# Editing an antibody Fv against a Bacillaceae universal stress protein

The target, a universal stress protein from Bacillaceae or possibly one domain of it: MLRLKSILLASDGSPHASKAAEHVVTLLKGGTEYKLMIVHVIDHEASKRDAWLCMNPGARQREREEKLKPVCNIFEKAELAYSVNLTKGDPAEEIMLCSQKENVDMIVIGSRGLNAIQELMLGSVCHKVVQKADRPVLVVR

The starting Fv: VH: QVQLVQSGAEVKKPGASVKVSCKAFGYTFWSNLLHWVRQAPGQGLEWVGWIQPLVGYTRYAQKFQGRVTMTRDTSISTAYMELSRLRSDDTAVYYCARANFDVDLALDSWGQGTMVTVSS VL: DIQMTQSPSSVSASVGDRVTIACQASQYIDRYLNWYQQRPGKAPQLLIYKASNLQSGVPSRFSGSGSGTDFTLTINSLQPEDFATYYCQQGKKLPWTFGGGTKLEIK

Predicted starting complex, target first:
């Protein structure tokens, strides 16, 4: 088995992010030493919608919670310790910056987000991370 | 500078409940698991549980399951631990402590502790 | 639950001495072992994480070693501020558990 010390899981709250989290659990069950971070990036295009929703801060907080709960629950059920990093900006850039700052051994990302129209293609965030990252990327379909 | 500041000492009778607070400073409160650990007088450390402050998910040691509730209010960066149906052997100092990714999720910052005394 | 056994439960030593504290886990925990120092009347402080890594600001006279089930904390050339209680803690499996502590007293 691979011995991985640190894993960064990028999550946009999609079902593909949850599949990626389940795969991380499978990787770590072999007794691998680890530390685990979830990164969620608030896209600045999403920030325009969030500004429109700013009149209801409770709804905005609930939306963030709903996006992260499935991944957190997967790790909680597996009894894995983890941290969460919320950032704002371009998702691919922020994922790569966080991976560099924390010097993680691997980035794990789902292959698709919300780009359902082009079902045969990688999601735009996944594509950019795979293309430009300076460390191993595990793409989970 | 990371700092965890806890509420003051409490004296309770058996059967009552206590709620201890822990206010975080100097880091992004929701990013890290927050643990609760207790220490009876003259005794060692005992893990009570953790909360993930962003989503509110909790994990409790089995001996506390059903009596402990951990909550938080992210708007004021504060976590709470409530222990109900108190008994004399719950007399302890209760600590909150932050897990930090940079030290492999070890507890690198601790509150000053809150003495809870349970007596008739 | 994983039981953590520390030995000795107390030790008397002089400034300048070398002290070794042992910690044994009842199950294999890889290197998921942390050490904490607690001075009288104070909260615990992280000394060593993941068996052998020193926390920032911890003097180099502290060192940790071990893997699997058997771990040691070594303090070279004791200083007056080192007289405290030391706890190991496993982070492999919930619930997190601590050793019973080793009280280091001035001789």
């Amino acid at each position: 088995m691979l011995r991985l010390k640190s894993i960064l899981l990028a999550s946009d709250g999609s079902p593909h992010a949850s599949k990626a989290a389940e795969h991380v659990v499978t990787l770590l069950k072999g007794g691998t030493e680890y530390k685990l971070m979830i990164v969620h990036v608030i896209d600045h295009e999403a920030s325009k919608r969030d500004a429109w929703l700013c009149m209801n801060p409770g709804a905005r907080q609930r939306e963030r919670e709903e996006k992260l709960k499935p991944v957190c629950n997967i790790f909680e059920k597996a009894e894995l310790a983890y941290s969460v990093n919320l950032t704002k900006g371009d998702p691919a850039e922020e994922i790569m910056l966080c991976s560099q700052k924390e010097n993680v051994d691997m980035i794990v990302i789902g292959s698709r987000g919300l780009n359902a129209i082009q079902e045969l293609m990688l999601g735009s965030v996944c594509h950019k991370v795979v293309q430009k990252a300076d460390r191993p990327v595990l793409v989970v379909r | 500078q990371v700092q965890l500041v806890q509420s003051g000492a409490e004296v309770k009778k058996p059967g009552a409940s206590v709620k201890v607070s822990c206010k975080a400073f100097g880091y992004t409160f929701w990013s890290n698991l927050l643990h609760w650990v207790r220490q009876a007088p003259g005794q060692g450390l005992e893990w009570v549980g953790w909360i993930q402050p962003l989503v509110g998910y909790t994990r409790y040691a089995q001996k506390f399951q059903g009596r402990v509730t951990m909550t938080r209010d992210t708007s004021i960066s504060t976590a709470y631990m409530e222990l109900s149906r108190l008994r004399s052997d719950d007399t302890a100092v209760y600590y909150c402590a932050r897990a930090n990714f940079d030290v492999d999720l070890a507890l690198d910052s601790w509150g000053q502790g809150t003495m809870v005394t349970v007596s008739s | 639950d994983i039981q953590m056994t520390q030995s000795p439960s107390s030790v008397s030593a002089s400034v300048g001495d070398r002290v070794t504290i042992a910690c044994q886990a009842s199950q294999y925990i890889d290197r998921y072992l942390n050490w904490y120092q607690q001075r009288p009347g104070k909260a615990p402080q992280l000394l060593i994480y993941k068996a052998s890594n020193l926390q920032s600001g911890v003097p180099s006279r502290f060192s940790g070693s071990g893997s699997g089930t058997d771990f040691t904390l070594t303090i070279n050339s004791l200083q007056p501020e080192d007289f405290a209680t030391y706890y190991c803690q496993q982070g492999k499996k919930l619930p997190w558990t601590f050793g019973g502590g080793t009280k280091l007293e001035i001789k």

All structures and effects described here are computed predictions, and real binding may differ. Antibody residues are marked HC (heavy chain) or LC (light chain) and numbered sequentially along each chain; unmarked residues belong to the target.

## The site

The Fv covers a helix, neighbouring strands and two loops of the target. CDR-H2 lies against the helical stretch from Glu65 to Glu76, while CDR-H1 forms a backbone hydrogen bond with Val84. CDR-H3 reaches the strand residues Lys35 to Met37 and the loop around Ala81 and Tyr82. The light chain mainly meets the loop carrying Glu33.

Each mutant is compared with the baseline, the best design so far, beginning with the starting Fv.

## HC p.Arg59Gly / LC p.Arg31Tyr

With HC p.Arg59Gly in CDR-H2 and LC p.Arg31Tyr in CDR-L1, predicted affinity falls. In the baseline, HC Arg59 forms a salt bridge with Glu79 and hydrogen-bonds to the Glu76 backbone, while LC Arg31 pairs with Glu33. The mutant cannot be placed reliably on the target. Losing positive charge opposite these acidic residues is a plausible cause, though neither edit can be blamed alone. Both are dropped.

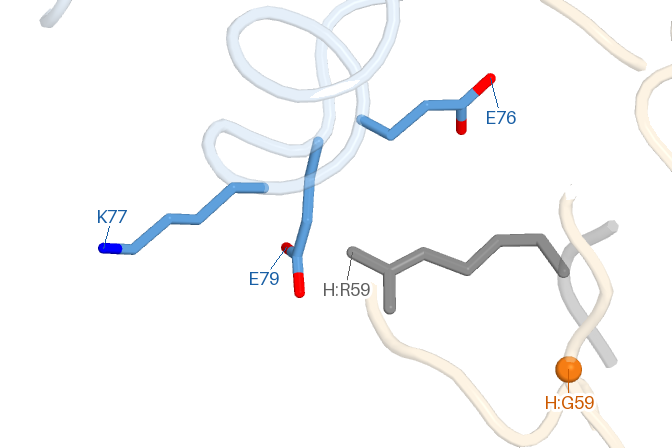
HC p.Arg59Gly, with the old side chain in gray, the new residue in orange and target Glu76, Lys77 and Glu79 in blue. In every panel, a dashed line is a polar contact in that particular model; the text counts only contacts that most of the models share.

## HC p.Leu105Tyr

The CDR-H3 edit HC p.Leu105Tyr is predicted to be neutral. Leucine rests against Ala81 and Tyr82. Tyrosine keeps those contacts, reaches Lys35 and hydrogen-bonds to the backbones of Leu36 and Ser83. Elsewhere, LC Asp30 comes near the similarly charged Glu33. That repulsion, or the cost of stripping water from the hydroxyl, may cancel the gains. The baseline stands.

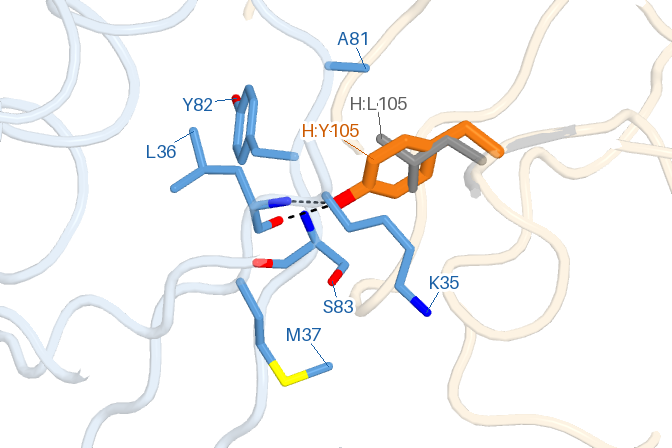
HC p.Leu105Tyr among target Lys35, Leu36, Ala81, Tyr82 and Ser83.

## HC p.Tyr57Gln

HC p.Tyr57Gln, in CDR-H2, is predicted to impair binding. The tyrosine lies along the target helix, touching Lys69, Cys72, Asn73 and Glu76. Flexible glutamine may give up that packing without settling into a substitute interaction, but its contacts are too uncertain to read. Tyrosine stays.

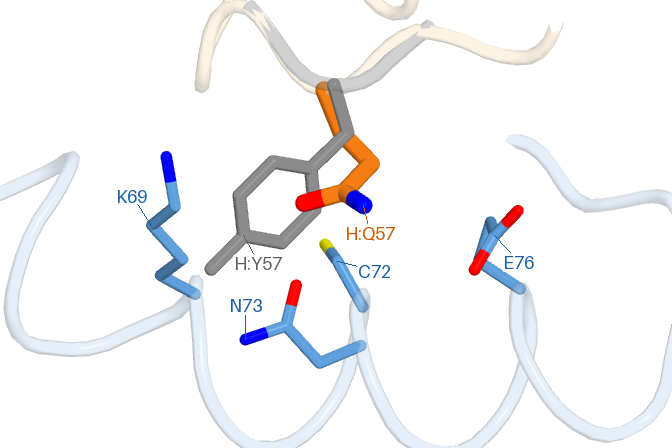
HC p.Tyr57Gln beside target Lys69, Cys72, Asn73 and Glu76.

## HC p.Tyr57Leu

Predicted affinity also falls with HC p.Tyr57Leu, and again no dependable complex emerges. Branched, nonpolar leucine may be a poor match for the partly polar surface from Lys69 to Glu76. Hydrophobicity alone seems insufficient here, and the edit is set aside.

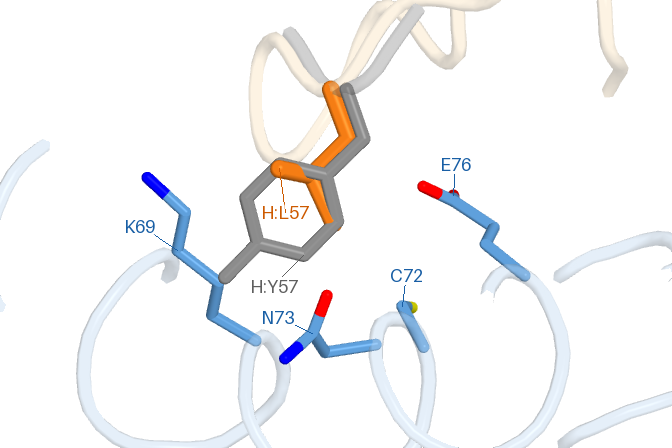
HC p.Tyr57Leu facing target Lys69, Cys72, Asn73 and Glu76.

## HC p.Leu105Phe

With HC p.Leu105Phe, predicted affinity rises sharply. Phenylalanine preserves leucine's contacts with Ala81 and Tyr82 and extends to Lys35 and Leu36, bridging the loop and the strand. Tyrosine offers similar reach without a benefit, which suggests that this spot suits a ring with no hydroxyl to bury. This mutant becomes the baseline.

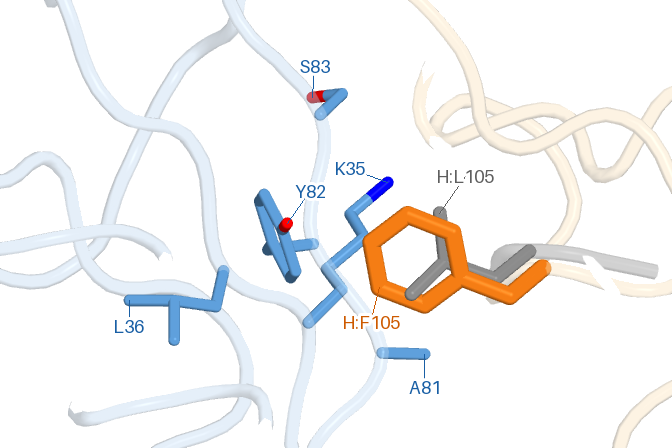
HC p.Leu105Phe with target Lys35, Leu36, Ala81 and Tyr82.

## HC p.Phe101Tyr

HC p.Phe101Tyr, also in CDR-H3, leaves predicted affinity about the same. Either ring sits against Lys35, Leu36, Met37 and Glu102, and a backbone hydrogen bond to Lys35 persists. Tyrosine adds a hydrogen bond to Ser6 and contact with Ser83, but the new bond may merely replace one with water. The baseline keeps phenylalanine.

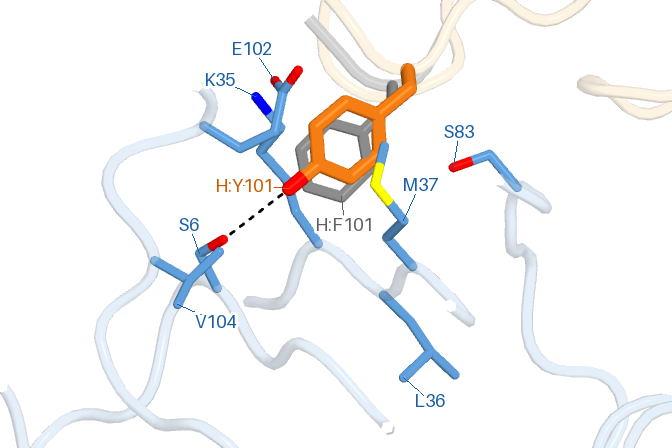
HC p.Phe101Tyr near target Ser6, Lys35, Met37, Ser83 and Glu102.

## HC p.Gln52Asp

In CDR-H2, HC p.Gln52Asp is predicted to be strongly deleterious. Glutamine leans on Tyr82, whereas the mutant has no trustworthy binding geometry. Aspartate would bring a negative charge into the neighbourhood of Glu76, so repulsion or charge burial may be responsible. The edit is discarded.

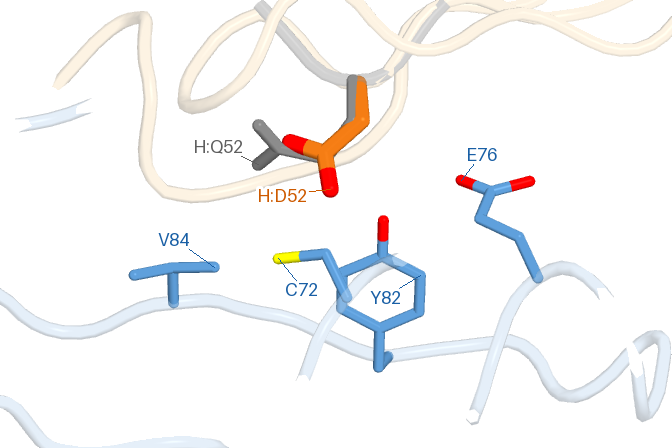
HC p.Gln52Asp laid onto the baseline pose, with target Cys72, Glu76, Tyr82 and Val84.

## HC p.Gln52Trp

Predicted affinity falls steeply with HC p.Gln52Trp. Whether anything replaces the glutamine's contact with Tyr82 is unclear, because the mutant's placement is uncertain. The bulky indole probably needs more room than exists between the target's helix and strand. Glutamine remains.

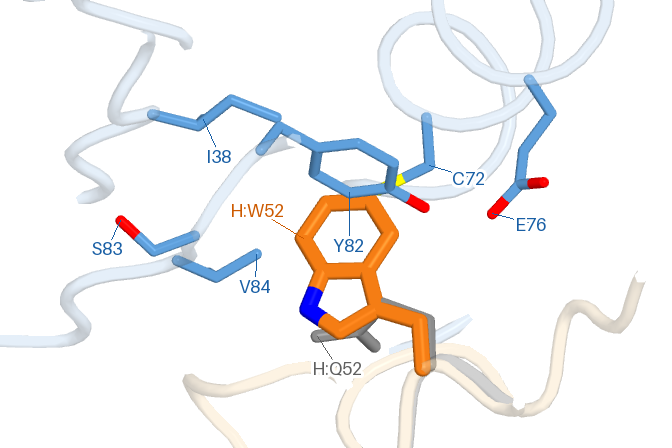
HC p.Gln52Trp superimposed on the baseline pose, near target Cys72, Glu76, Tyr82 and Val84.

## HC p.Leu33Asp / LC p.Asp30Glu

Together, HC p.Leu33Asp in CDR-H1 and LC p.Asp30Glu in CDR-L1 are predicted to impair binding severely. In the baseline, HC Leu33 covers Ala81, and LC Asp30 only grazes Gly31. The mutant yields no reliable complex. Placing a charge against nonpolar Ala81 looks more damaging than lengthening a peripheral acid, but the edits are not tested separately. Neither is kept.

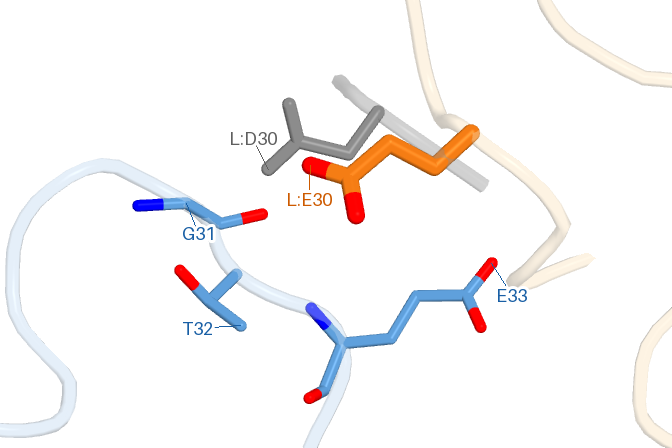
LC p.Asp30Glu beside target Gly31, Thr32 and Glu33.

## HC p.Asn32Glu

HC p.Asn32Glu, in CDR-H1, is predicted to be beneficial. Asparagine hardly reaches Ser83, whereas glutamate forms a hydrogen bond with it. The extra length probably brings a good acceptor within range of the strand. This edit joins HC p.Leu105Phe in the baseline.

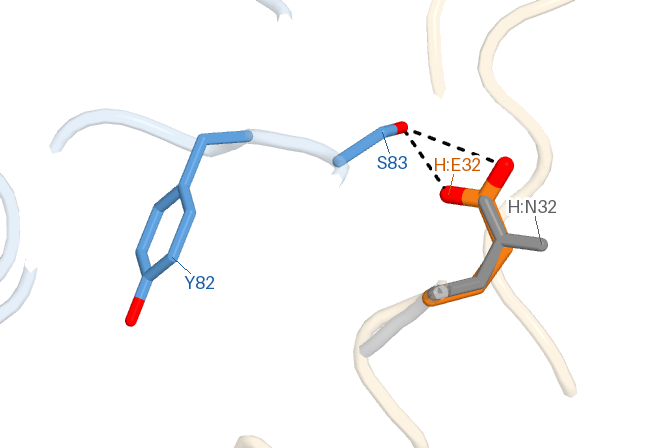
HC p.Asn32Glu next to target Tyr82 and Ser83.

## HC p.Trp30Arg / LC p.Lys50Asp

Combining HC p.Trp30Arg in CDR-H1 with LC p.Lys50Asp in CDR-L2 makes predicted affinity fall sharply. HC Trp30 covers the hydrophobic Val84 and Leu86, and LC Lys50 forms a salt bridge with Glu33. The mutant's contacts cannot be assigned with confidence. Either edit could hurt, since one puts charge on a nonpolar patch and the other sets acid against acid. The baseline is unchanged.

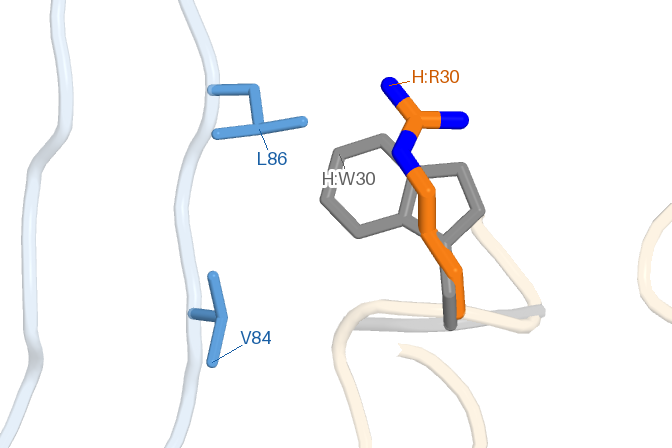
HC p.Trp30Arg laid onto the baseline pose, with target Val84 and Leu86.

## HC p.Phe101His / HC p.Asp102Leu

The CDR-H3 pair HC p.Phe101His / HC p.Asp102Leu is predicted to be highly deleterious. Histidine still touches Met37 and Ser83 and hydrogen-bonds to Glu102, but loses phenylalanine's packing against Lys35, Leu36 and Glu102, along with the backbone bond to Lys35. Leucine removes the repulsion between HC Asp102 and target Glu102, yet makes little contact itself.

Farther away, HC Trp50 shifts from Ala81 to Glu76, and HC Arg59 gains a salt bridge with Glu79. The lost strand packing may outweigh these gains, although the two edits' effects cannot be separated. Both are dropped.

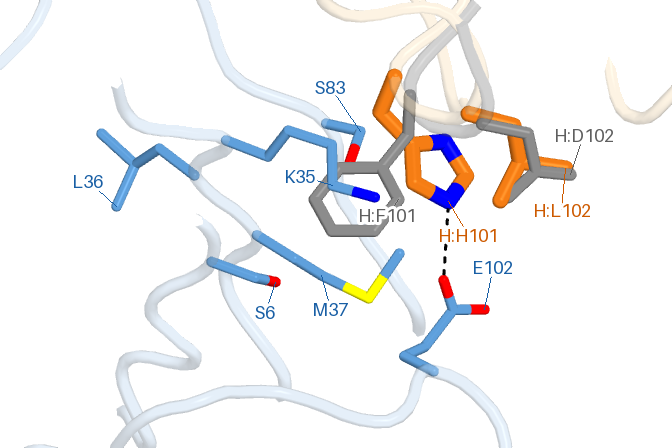
HC p.Phe101His / HC p.Asp102Leu with target Lys35, Leu36, Met37, Ser83 and Glu102.

## HC p.Gln52Met

HC p.Gln52Met is predicted to impair binding greatly, and no credible pose shows what becomes of the Tyr82 contact. Methionine is close to glutamine in size, so bulk alone is an unlikely explanation. Taken with aspartate and tryptophan, it suggests a preference for a modest, uncharged polar side chain. The baseline holds.

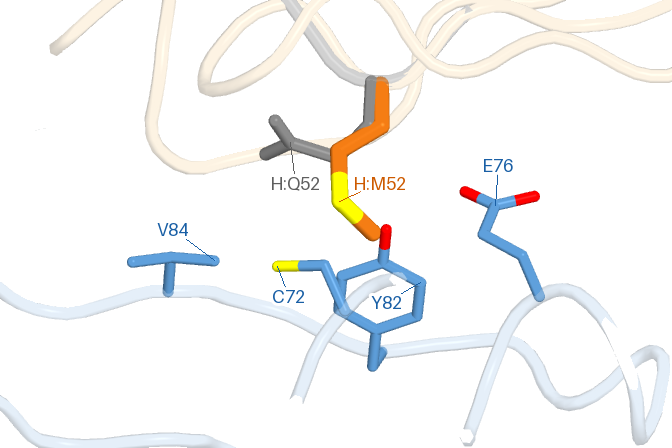
HC p.Gln52Met overlaid on the baseline pose, among target Cys72, Glu76, Tyr82 and Val84.

## HC p.Tyr57Ser / LC p.Tyr32Phe

When HC p.Tyr57Ser is paired with the CDR-L1 edit LC p.Tyr32Phe, predicted affinity rises. Serine trades tyrosine's broad helix contact for a hydrogen bond to Glu76. LC Phe32 gives up hydrogen bonds to the Thr32 and Tyr34 backbones but lies against Thr32, Glu33 and Tyr34.

The surroundings adjust too. HC Trp50 and HC Arg59 settle against Glu76 and HC Leu33 reaches Tyr82, while HC Leu54 leaves Leu68 and HC Phe101 loses its backbone bond to Lys35. Small serine may let its neighbours approach the helix in a way glutamine and leucine do not, but the benefit belongs to the pair. Both edits enter the baseline.

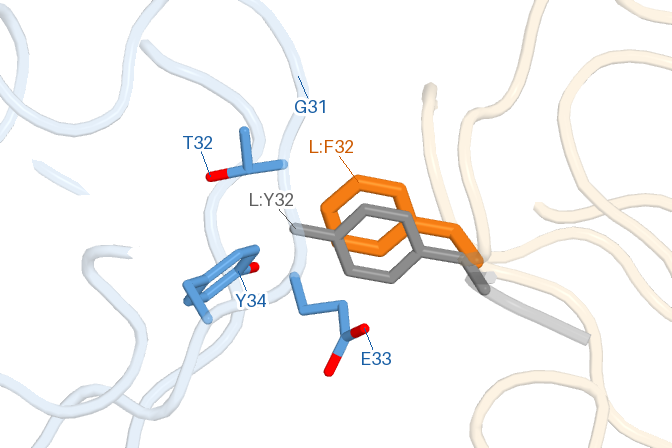
LC p.Tyr32Phe against target Thr32, Glu33 and Tyr34.

## LC p.Phe32Leu

LC p.Phe32Leu is predicted to be neutral. Leucine only brushes Glu33, where the ring spans Thr32 to Tyr34, and LC Lys50 loses its salt bridge to Glu33. In exchange, HC Asp104 no longer sits close to that acid, and HC Phe101 regains its backbone bond to Lys35. These changes may balance out. Phenylalanine is retained.

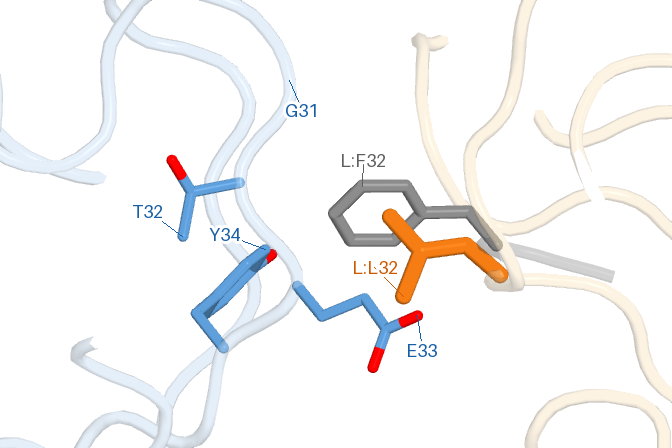
LC p.Phe32Leu alongside target Thr32, Glu33 and Tyr34.

## HC p.Gln52Ser / HC p.Phe101Tyr

With HC p.Gln52Ser / HC p.Phe101Tyr, predicted affinity scarcely changes. Serine replaces packing against Tyr82 with a hydrogen bond, and tyrosine again bonds to Ser6 while keeping the ring's contacts. HC Leu54 moves from Leu86 to Leu68 and Val84, and HC Trp50 loses Leu80. Since the tyrosine edit alone is neutral on an earlier baseline, serine appears tolerated, as fits a position suited to uncharged polar residues. Neither edit is carried forward.

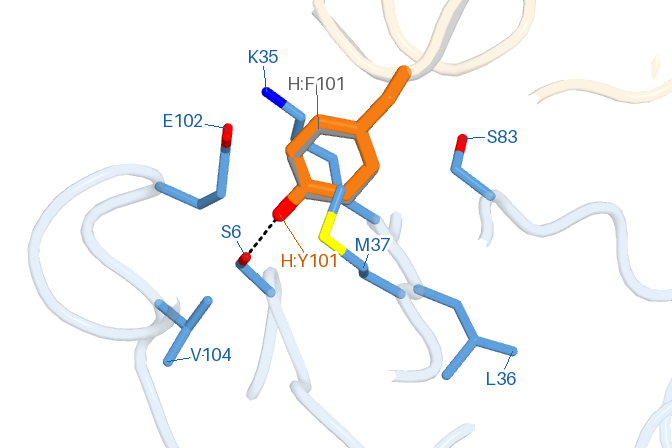
HC p.Phe101Tyr surrounded by target Ser6, Lys35, Leu36, Met37 and Glu102.

## The resulting design

The best design carries HC p.Asn32Glu / HC p.Tyr57Ser / HC p.Leu105Phe / LC p.Tyr32Phe. Its predicted affinity is far above that of the starting Fv, and its interface is modelled with confidence.

Its sequence: VH: QVQLVQSGAEVKKPGASVKVSCKAFGYTFWSELLHWVRQAPGQGLEWVGWIQPLVGSTRYAQKFQGRVTMTRDTSISTAYMELSRLRSDDTAVYYCARANFDVDFALDSWGQGTMVTVSS VL: DIQMTQSPSSVSASVGDRVTIACQASQYIDRFLNWYQQRPGKAPQLLIYKASNLQSGVPSRFSGSGSGTDFTLTINSLQPEDFATYYCQQGKKLPWTFGGGTKLEIK

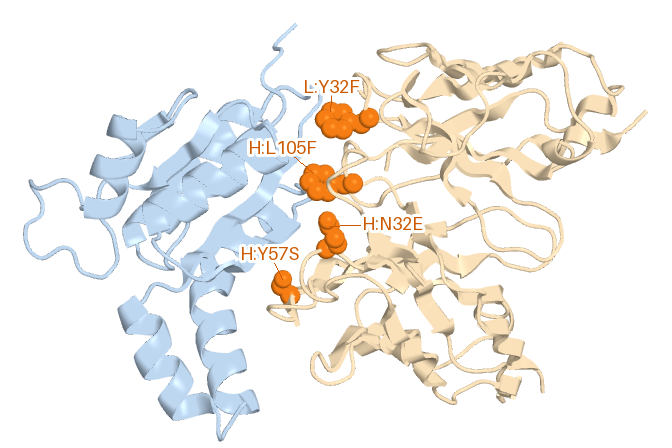
The final complex, with the target in pale blue, the Fv in pale orange and side chains that differ from the start as orange spheres.

## What this target wants from a binder

The predictions favor aromatic rings in CDR-H3 against Lys35 and Leu36. The clearest case is HC Phe105, which also reaches Ala81 and Tyr82 and outperforms both leucine and tyrosine. HC position 101 accepts phenylalanine or tyrosine, while histidine fares badly when combined with HC Leu102.

Around this core, they favor well-placed polar groups: glutamate at HC position 32 to reach Ser83, and glutamine or probably serine at HC position 52 beside Tyr82. HC Ser57, bonded to Glu76, is favored together with LC Phe32, whose ring can give way to leucine at little predicted cost. Extra hydrogen bonds alone do not guarantee a gain.

The predictions argue against aspartate, tryptophan or methionine at HC position 52, and against glutamine or leucine at HC position 57. Less certainly, because the evidence comes from paired edits, they favor keeping hydrophobic HC Trp30 and HC Leu33 over Leu86 and Ala81, and keeping HC Arg59, LC Arg31 and LC Lys50 positively charged near the target's glutamates.